Engineer: The target is a DUF1844 domain-containing protein from Planctomycetota: MPATIQAPLDMVESIAAMRLPPKADGYLQNLMDRNNEGDLTEQEREELEALVEISETIALLRSQALDLLGRRP

The starting nanobody, numbered sequentially along its chain, is: QVQLAESGGGLVQAGGSLRLSCAASGRLSGFNSLGWFRQAPGKERDFVAGIDVRSGVTYYADSVKGRFTITRDNYKNTLYLQMDSLKPEDTAVYYCKGTEIDRKIKIVTVVWGQGTLVTVSS

The two are predicted to dock like this:
Amino acid sequence: MPATIQAPLDMVESIAAMRLPPKADGYLQNLMDRNNEGDLTEQEREELEALVEISETIALLRSQALDLLGRRP
Amino acid sequence: QVQLAESGGGLVQAGGSLRLSCAASGRLSGFNSLGWFRQAPGKERDFVAGIDVRSGVTYYADSVKGRFTITRDNYKNTLYLQMDSLKPEDTAVYYCKGTEIDRKIKIVTVVWGQGTLVTVSS
């Protein structure tokens, strides 16, 4: 178990501010809403799955950066 | 470099209380934030409680809010976690963490203690 970890501040802060781009986020929200209504094509379902995976990856990276900064998750 | 060491873990029955301590080899006031994390077997290390050293503001995970209290004693140079109304779900190794942000050299430094085991039995 490492007792001490060091990281570049600018990099950690940039990751902590990372977001899905607004157009992608808007499309993701649209797909999620329509999925709840059963209104997706098979291709749109595949796109939803991909965008969810990307969004979850960004959320994980942001969480790790916030831990390094000592902020609450 | 500052080292952190936890103590106060042990076996306690559900509903009981424990107080964990985190001692530092240097001044705790040198950190920007201090906190407690825990790791249950087979799980990732999760946030429990934290304190912003400059402002004194405290933060808690939802699962411990109202039951755990983080405090810092500047005179004893010690961080505490008071754990009340303990549940079996609180069983974990508890770690003390300090974060230092040095804006001159643009480095974030995180220091962890070795951990102390807390076991809560039914």

Analyst: Every structure and binding outcome here is predicted, not measured.

Engineer: Is the nanobody with p.Lys97Arg and p.Thr109Glu, both in CDR3, a stronger binder?

Analyst: No, it is predicted to bind about as well. Arg97 forms a salt bridge with target Asp67, whose backbone Lys97 hydrogen-bonded. Glu109 loses threonine's hydrogen bond to target Gln6 but rests against it and Thr4. The gains and losses may cancel.

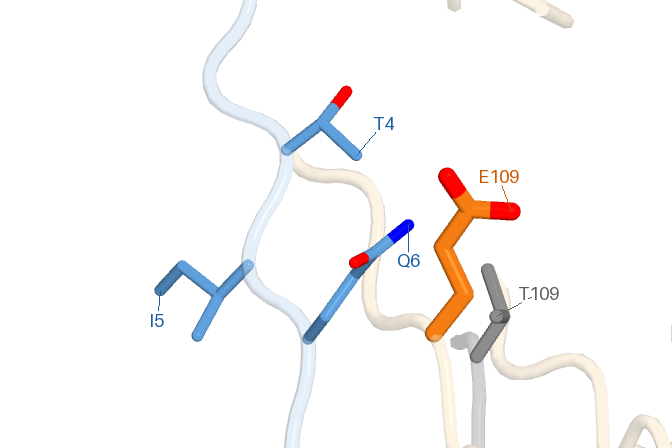
Close-up of p.Thr109Glu by target Thr4, Ile5 and Gln6, with the old side chain gray, the new orange and the target blue. Only one of the repeated predictions is pictured each time, with dashes for its possible hydrogen bonds; the text goes by what most predictions agree on, which may be fewer bonds.

Engineer: Do p.Ile101Arg, p.Ile107Lys and p.Val110Gly in CDR3 reduce the hold on the target?

Analyst: Yes, the predicted hold is reduced, and no reliable pose emerges. The original side chains touch target Leu9, Gln6 and Leu68, respectively. Swapping them for two charges and a flexible glycine plausibly costs hydrophobic packing.

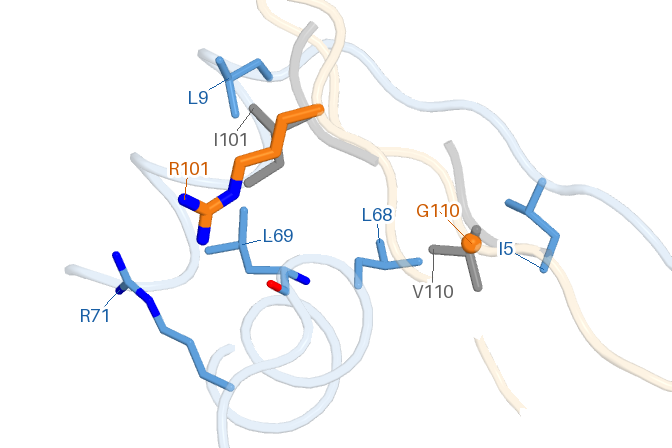
Mutations p.Ile101Arg and p.Val110Gly laid onto the earlier pose, near target Ile5, Leu9 and Leu68.

Engineer: After p.Tyr59Val in CDR2 and p.Arg103Phe in CDR3, does the binder attach better?

Analyst: No, it is predicted to attach less well, with its placement uncertain. Tyr59 lies against target Arg72, which valine may not reach. Arg103 touches target Leu9 and pairs with Glu13, a salt bridge phenylalanine cannot make.

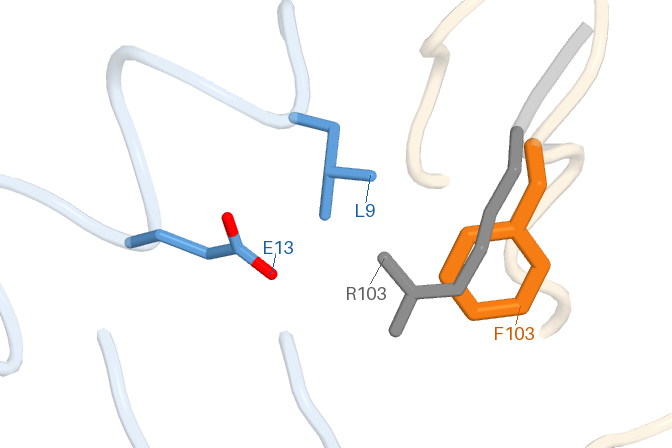
Close-up of p.Arg103Phe by target Leu9 and Glu13.

Engineer: Do p.Ile107Thr and p.Val110Leu weaken or strengthen binding?

Analyst: They weaken it in the prediction, leaving no trustworthy pose. Ile107 leans on target Gln6, and threonine offers less nonpolar surface. Val110 pairs backbones with target Ile5 beside Leu68, where leucine might fit differently.

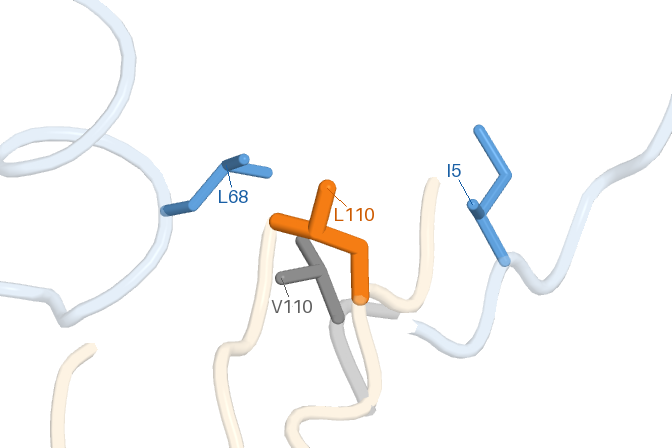
Close-up of p.Val110Leu by target Ile5 and Leu68.

Engineer: Is the CDR3 mutant with p.Thr99Tyr and p.Ile101Leu a stronger binder?

Analyst: No, it is predicted to be weaker, and its pose is unresolved. Thr99 sits against target Leu69 and Gly70, where a ring may be too bulky. The reshaped side chain at 101, beside target Leu9, could also contribute.

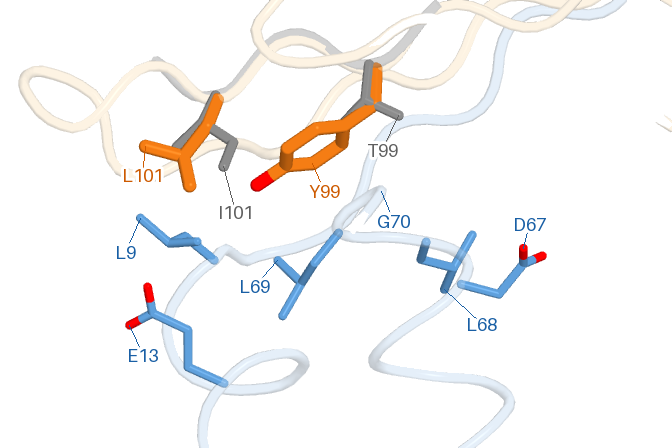
Close-up of p.Thr99Tyr and p.Ile101Leu by target Leu9, Leu69 and Gly70.

Engineer: Does p.Ser33Tyr in CDR1, with p.Thr99Ser and p.Val108Glu in CDR3, loosen the hold?

Analyst: Yes, the modelled hold loosens, without a dependable pose. Ser33 grazes target Leu69 and Gly70, and Thr99 rests on them. Tyrosine might crowd that spot, while glutamate would put a charge where Val108 meets the target's hydrophobic Leu9.

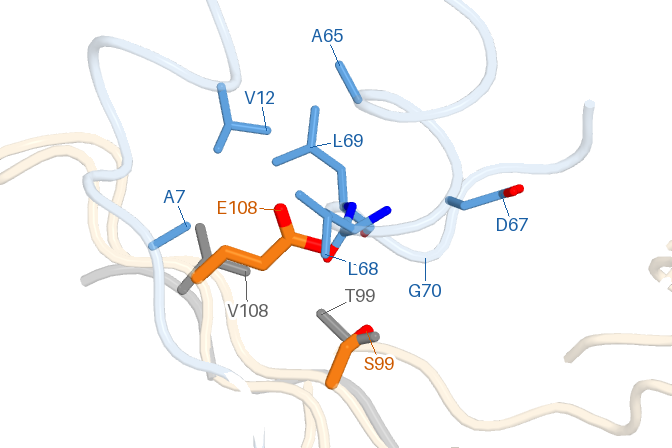
Mutations p.Val108Glu and p.Thr99Ser laid onto the earlier pose, near target Ala7, Val12 and Leu69.

Engineer: With p.Tyr59Ala and p.Thr109Asn, does the binder attach better?

Analyst: No, the prediction is poorer attachment and an uncertain placement. Alanine removes the ring lying on target Arg72, and asparagine may not reproduce Thr109's packing and hydrogen bond with target Gln6.

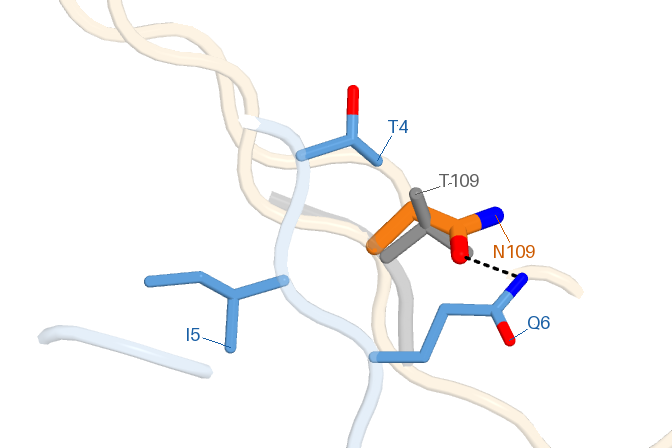
Close-up of p.Thr109Asn by target Thr4, Ile5 and Gln6.

Engineer: Do p.Lys97Gln and p.Lys106Arg in CDR3 weaken or strengthen binding?

Analyst: Neither; predicted binding is about steady. Gln97 loses lysine's bond to the target's Asp67 backbone. Arg106 keeps its backbone pairing with target Leu9 and adds packing there, plus salt bridges to Asp10 and Glu13, perhaps compensating.

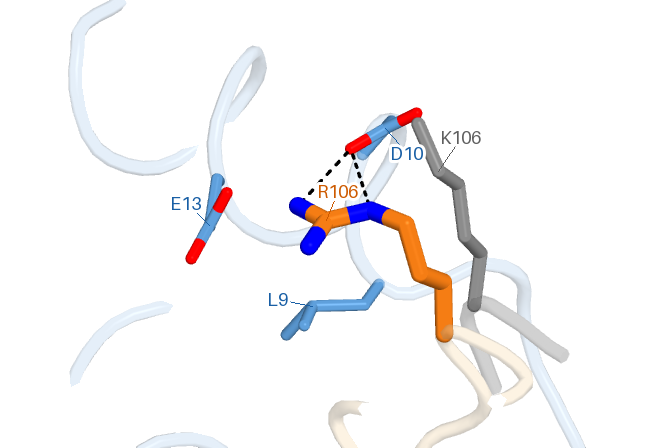
Close-up of p.Lys106Arg by target Leu9, Asp10 and Glu13.

Engineer: Is the mutant with p.Ser33Gly, p.Asp52Ala in CDR2 and p.Thr99Ser a stronger binder?

Analyst: Yes, it is predicted to be far stronger, and becomes the best design so far. Gly33 only brushes the target. Ala52 meets target Arg71, where aspartate had no stable contact. Ser99 shifts from target Leu69 and Gly70 to Leu68, hydrogen-bonding its backbone.

The binder's Tyr59 now hydrogen-bonds target Asp67, Lys97 forms a salt bridge with it, and framework Arg45 reaches target Met1. Smaller side chains may allow closer seating, though no single mutation can take the credit.

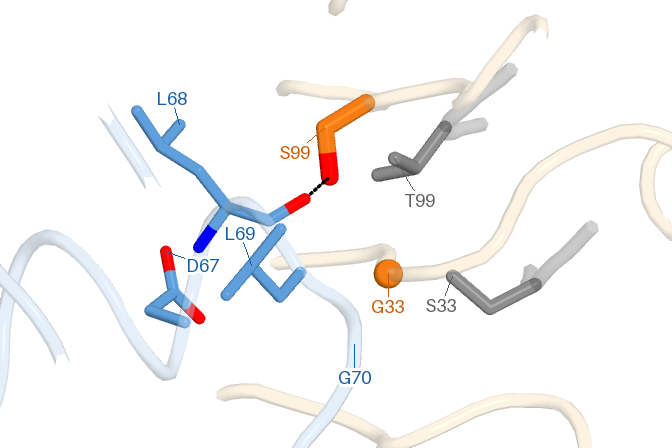
Close-up of p.Thr99Ser and p.Ser33Gly by target Asp67, Leu68, Leu69 and Gly70.

Engineer: On that new background, do p.Tyr59Phe and p.Lys106Trp reduce the hold?

Analyst: Yes, the predicted hold falls sharply, with no credible pose. Phenylalanine lacks the hydroxyl that bonds to target Asp67. Tryptophan adds bulk where Lys106 pairs backbones with target Leu9, so either could be responsible.

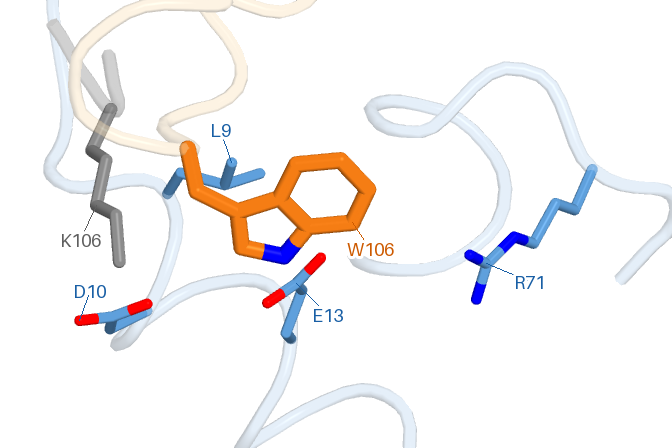
Mutation p.Lys106Trp laid onto the earlier pose, near target Leu9, Asp10, Glu13 and Arg71.

Engineer: After p.Asn32Glu in CDR1 and p.Val110Thr, does the binder attach better?

Analyst: No, modelled attachment is about as before. Position 32 only skims the target either way. Thr110 loses packing on target Leu68 but keeps the backbone bond to Ile5, which may matter more.

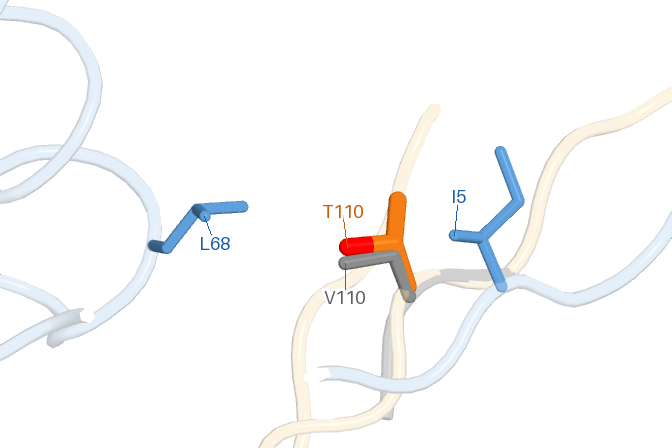
Close-up of p.Val110Thr by target Ile5 and Leu68.

Engineer: Do p.Ile101Val and p.Ile107Leu weaken or strengthen binding?

Analyst: They strengthen predicted binding, and this becomes the best design so far. Val101 keeps isoleucine's contacts with target Leu9 and Leu69, while Leu107 touches target Gln6 more lightly than isoleucine did. The contacts don't clearly explain the gain.

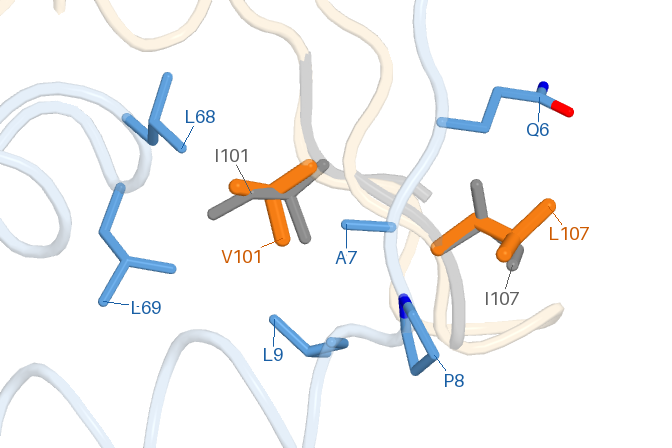
Close-up of p.Ile101Val and p.Ile107Leu by target Gln6, Leu9 and Leu69.

Engineer: Does adding p.Arg54Lys in CDR2 and p.Arg103Tyr make a stronger binder?

Analyst: Yes, stronger by prediction, so it takes over as the best design so far. Neither residue at 54 makes lasting target contact. Tyr103 gives up the salt bridge to target Glu13, stays on Leu9 and hydrogen-bonds Arg71. The binder's Lys106 also settles onto Leu9. Tyrosine may help by linking the target's two ends.

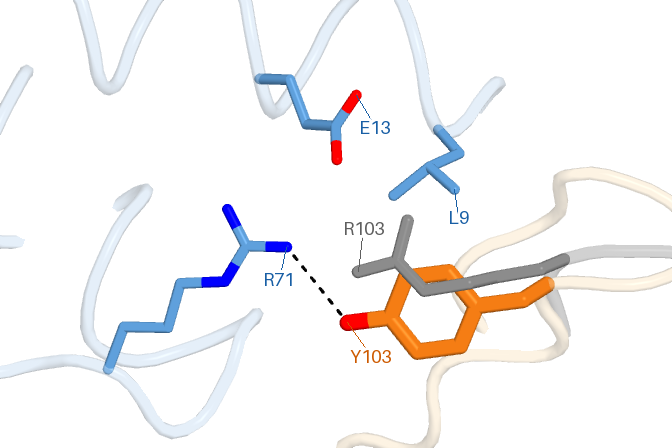
Close-up of p.Arg103Tyr by target Leu9, Glu13 and Arg71.

Engineer: From there, do p.Tyr59Asp and p.Val108Thr reduce the hold?

Analyst: Yes, the computed hold is greatly reduced. Asp59 still touches target Arg72 but loses Asp67, which its charge may repel. The more polar Thr108 keeps target Val12 and the backbone bond to Ala7, but loses Leu9. Tyr103's bond to target Arg71 also disappears.

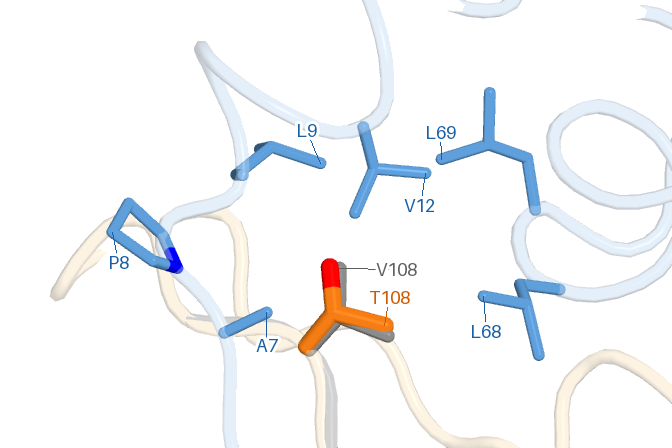
Close-up of p.Val108Thr by target Ala7, Leu9 and Val12.

Engineer: With p.Tyr59Asn and p.Val110Thr, does the binder attach better?

Analyst: No, it is predicted to attach far less well. Asn59 keeps target Arg72 but loses Asp67, and Lys97's salt bridge to Asp67 goes too. Thr110 still pairs with target Ile5 and was tolerated in an earlier mutant, so position 59 is the likelier cause.

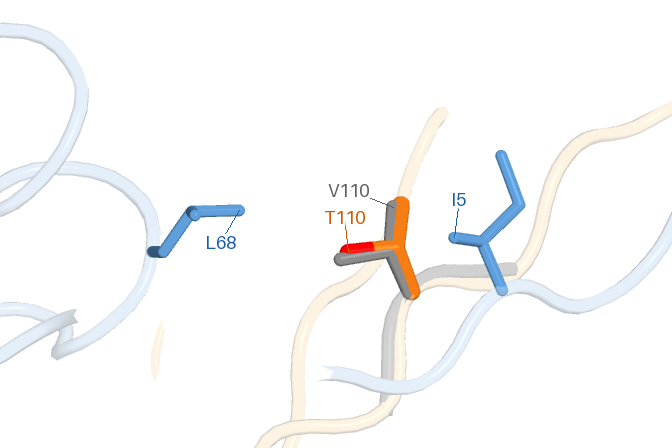
Close-up of p.Val110Thr by target Ile5 and Leu68.

Engineer: Do p.Tyr59Ile and p.Val108Thr weaken or strengthen binding?

Analyst: They weaken predicted binding greatly, and no convincing pose remains. Isoleucine cannot supply tyrosine's hydrogen bond to target Asp67, and threonine would bring a hydroxyl to the greasy patch at target Leu9 and Val12.

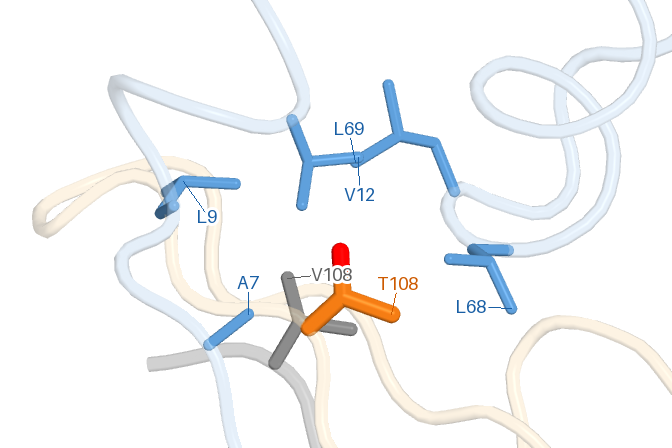
Mutation p.Val108Thr laid onto the earlier pose, near target Ala7, Leu9 and Val12.

Engineer: Is the mutant with p.Tyr59His and p.Val108Thr a stronger binder?

Analyst: No, it is predicted to be much weaker. The shorter His59 only grazes target Ser63 and Asp67, and Lys97's salt bridge is lost. Thr108 again loses target Leu9, so both sites may contribute.

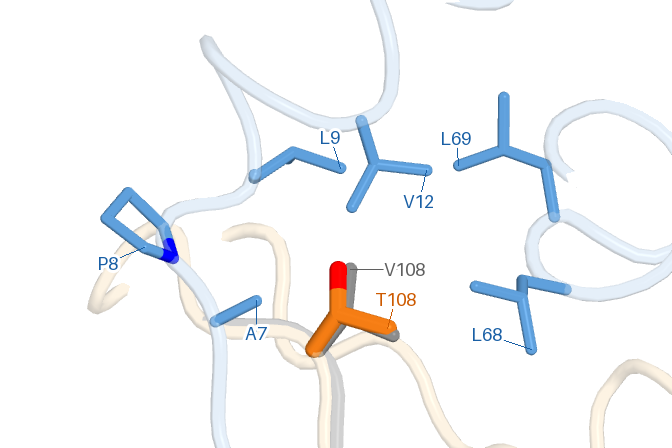
Close-up of p.Val108Thr by target Ala7, Leu9 and Val12.

Engineer: Do p.Tyr59Trp, p.Lys97His and p.Val110Ala reduce the hold?

Analyst: Yes, the predicted hold drops steeply. Trp59 lies along target Arg71, Arg72 and Pro73 without bonding to Asp67, and His97 forfeits the salt bridge. Ala110 keeps its backbone bond to target Ile5. Ser99 gains a bond to Asp67's backbone, apparently too little to compensate.

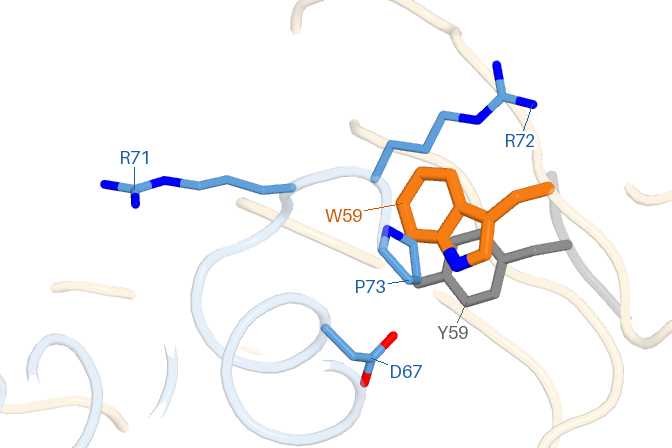
Close-up of p.Tyr59Trp by target Asp67, Arg71, Arg72 and Pro73.

Engineer: After p.Ala52Val and p.Tyr59Asn, does the binder attach better?

Analyst: No, it attaches less well in the model. Val52 keeps alanine's contact with target Gly70 and adds Arg72. Asn59 touches Arg72, but it and Lys97 both lose their bonds to target Asp67, which probably outweighs the added packing.

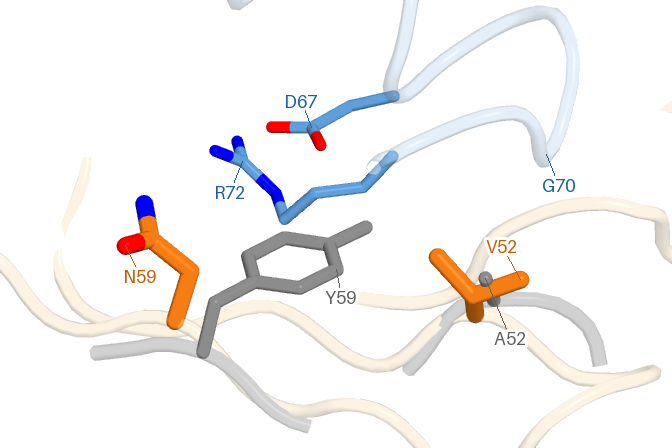
Close-up of p.Tyr59Asn and p.Ala52Val by target Asp67, Gly70 and Arg72.

Engineer: Which design is best overall?

Analyst: The one carrying p.Ser33Gly, p.Asp52Ala, p.Arg54Lys, p.Thr99Ser, p.Ile101Val, p.Arg103Tyr and p.Ile107Leu. It is predicted to bind far better than the start, with moderate confidence in the interface. Its sequence is: QVQLAESGGGLVQAGGSLRLSCAASGRLSGFNGLGWFRQAPGKERDFVAGIAVKSGVTYYADSVKGRFTITRDNYKNTLYLQMDSLKPEDTAVYYCKGSEVDYKIKLVTVVWGQGTLVTVSS

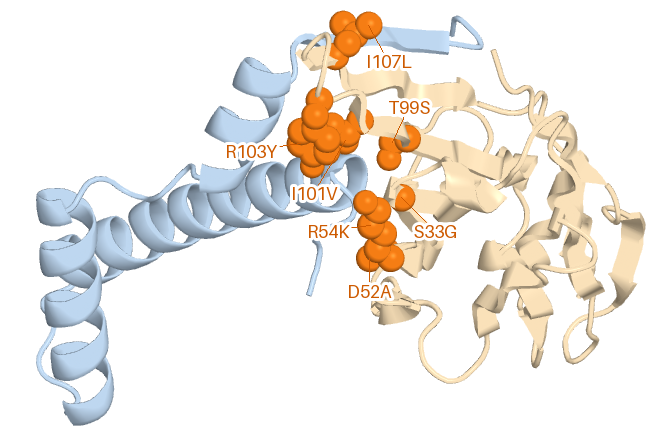
The final complex, with the target pale blue, the binder pale orange and side chains that differ from the start as orange spheres.

Engineer: What does this target want from a binder?

Analyst: The predictions favor a strand in which binder residues 106, 108, 110 and 112 pair backbones with target Leu9, Ala7, Ile5 and Ala3, while Thr109 hydrogen-bonds Gln6. They favor compact hydrophobic side chains at 101 and 108 against target Leu9, Val12 and Leu69, and tyrosine at 103 linking Leu9 and Arg71.

Near target residues 67 to 72, they favor small side chains at binder positions 33, 52 and 99, with Tyr59 and Lys97 both engaging Asp67. They disfavor replacing Tyr59, polar side chains at 108 and bulky rings at 33 or 99. Those mutations always came with others, so each individual effect remains an inference.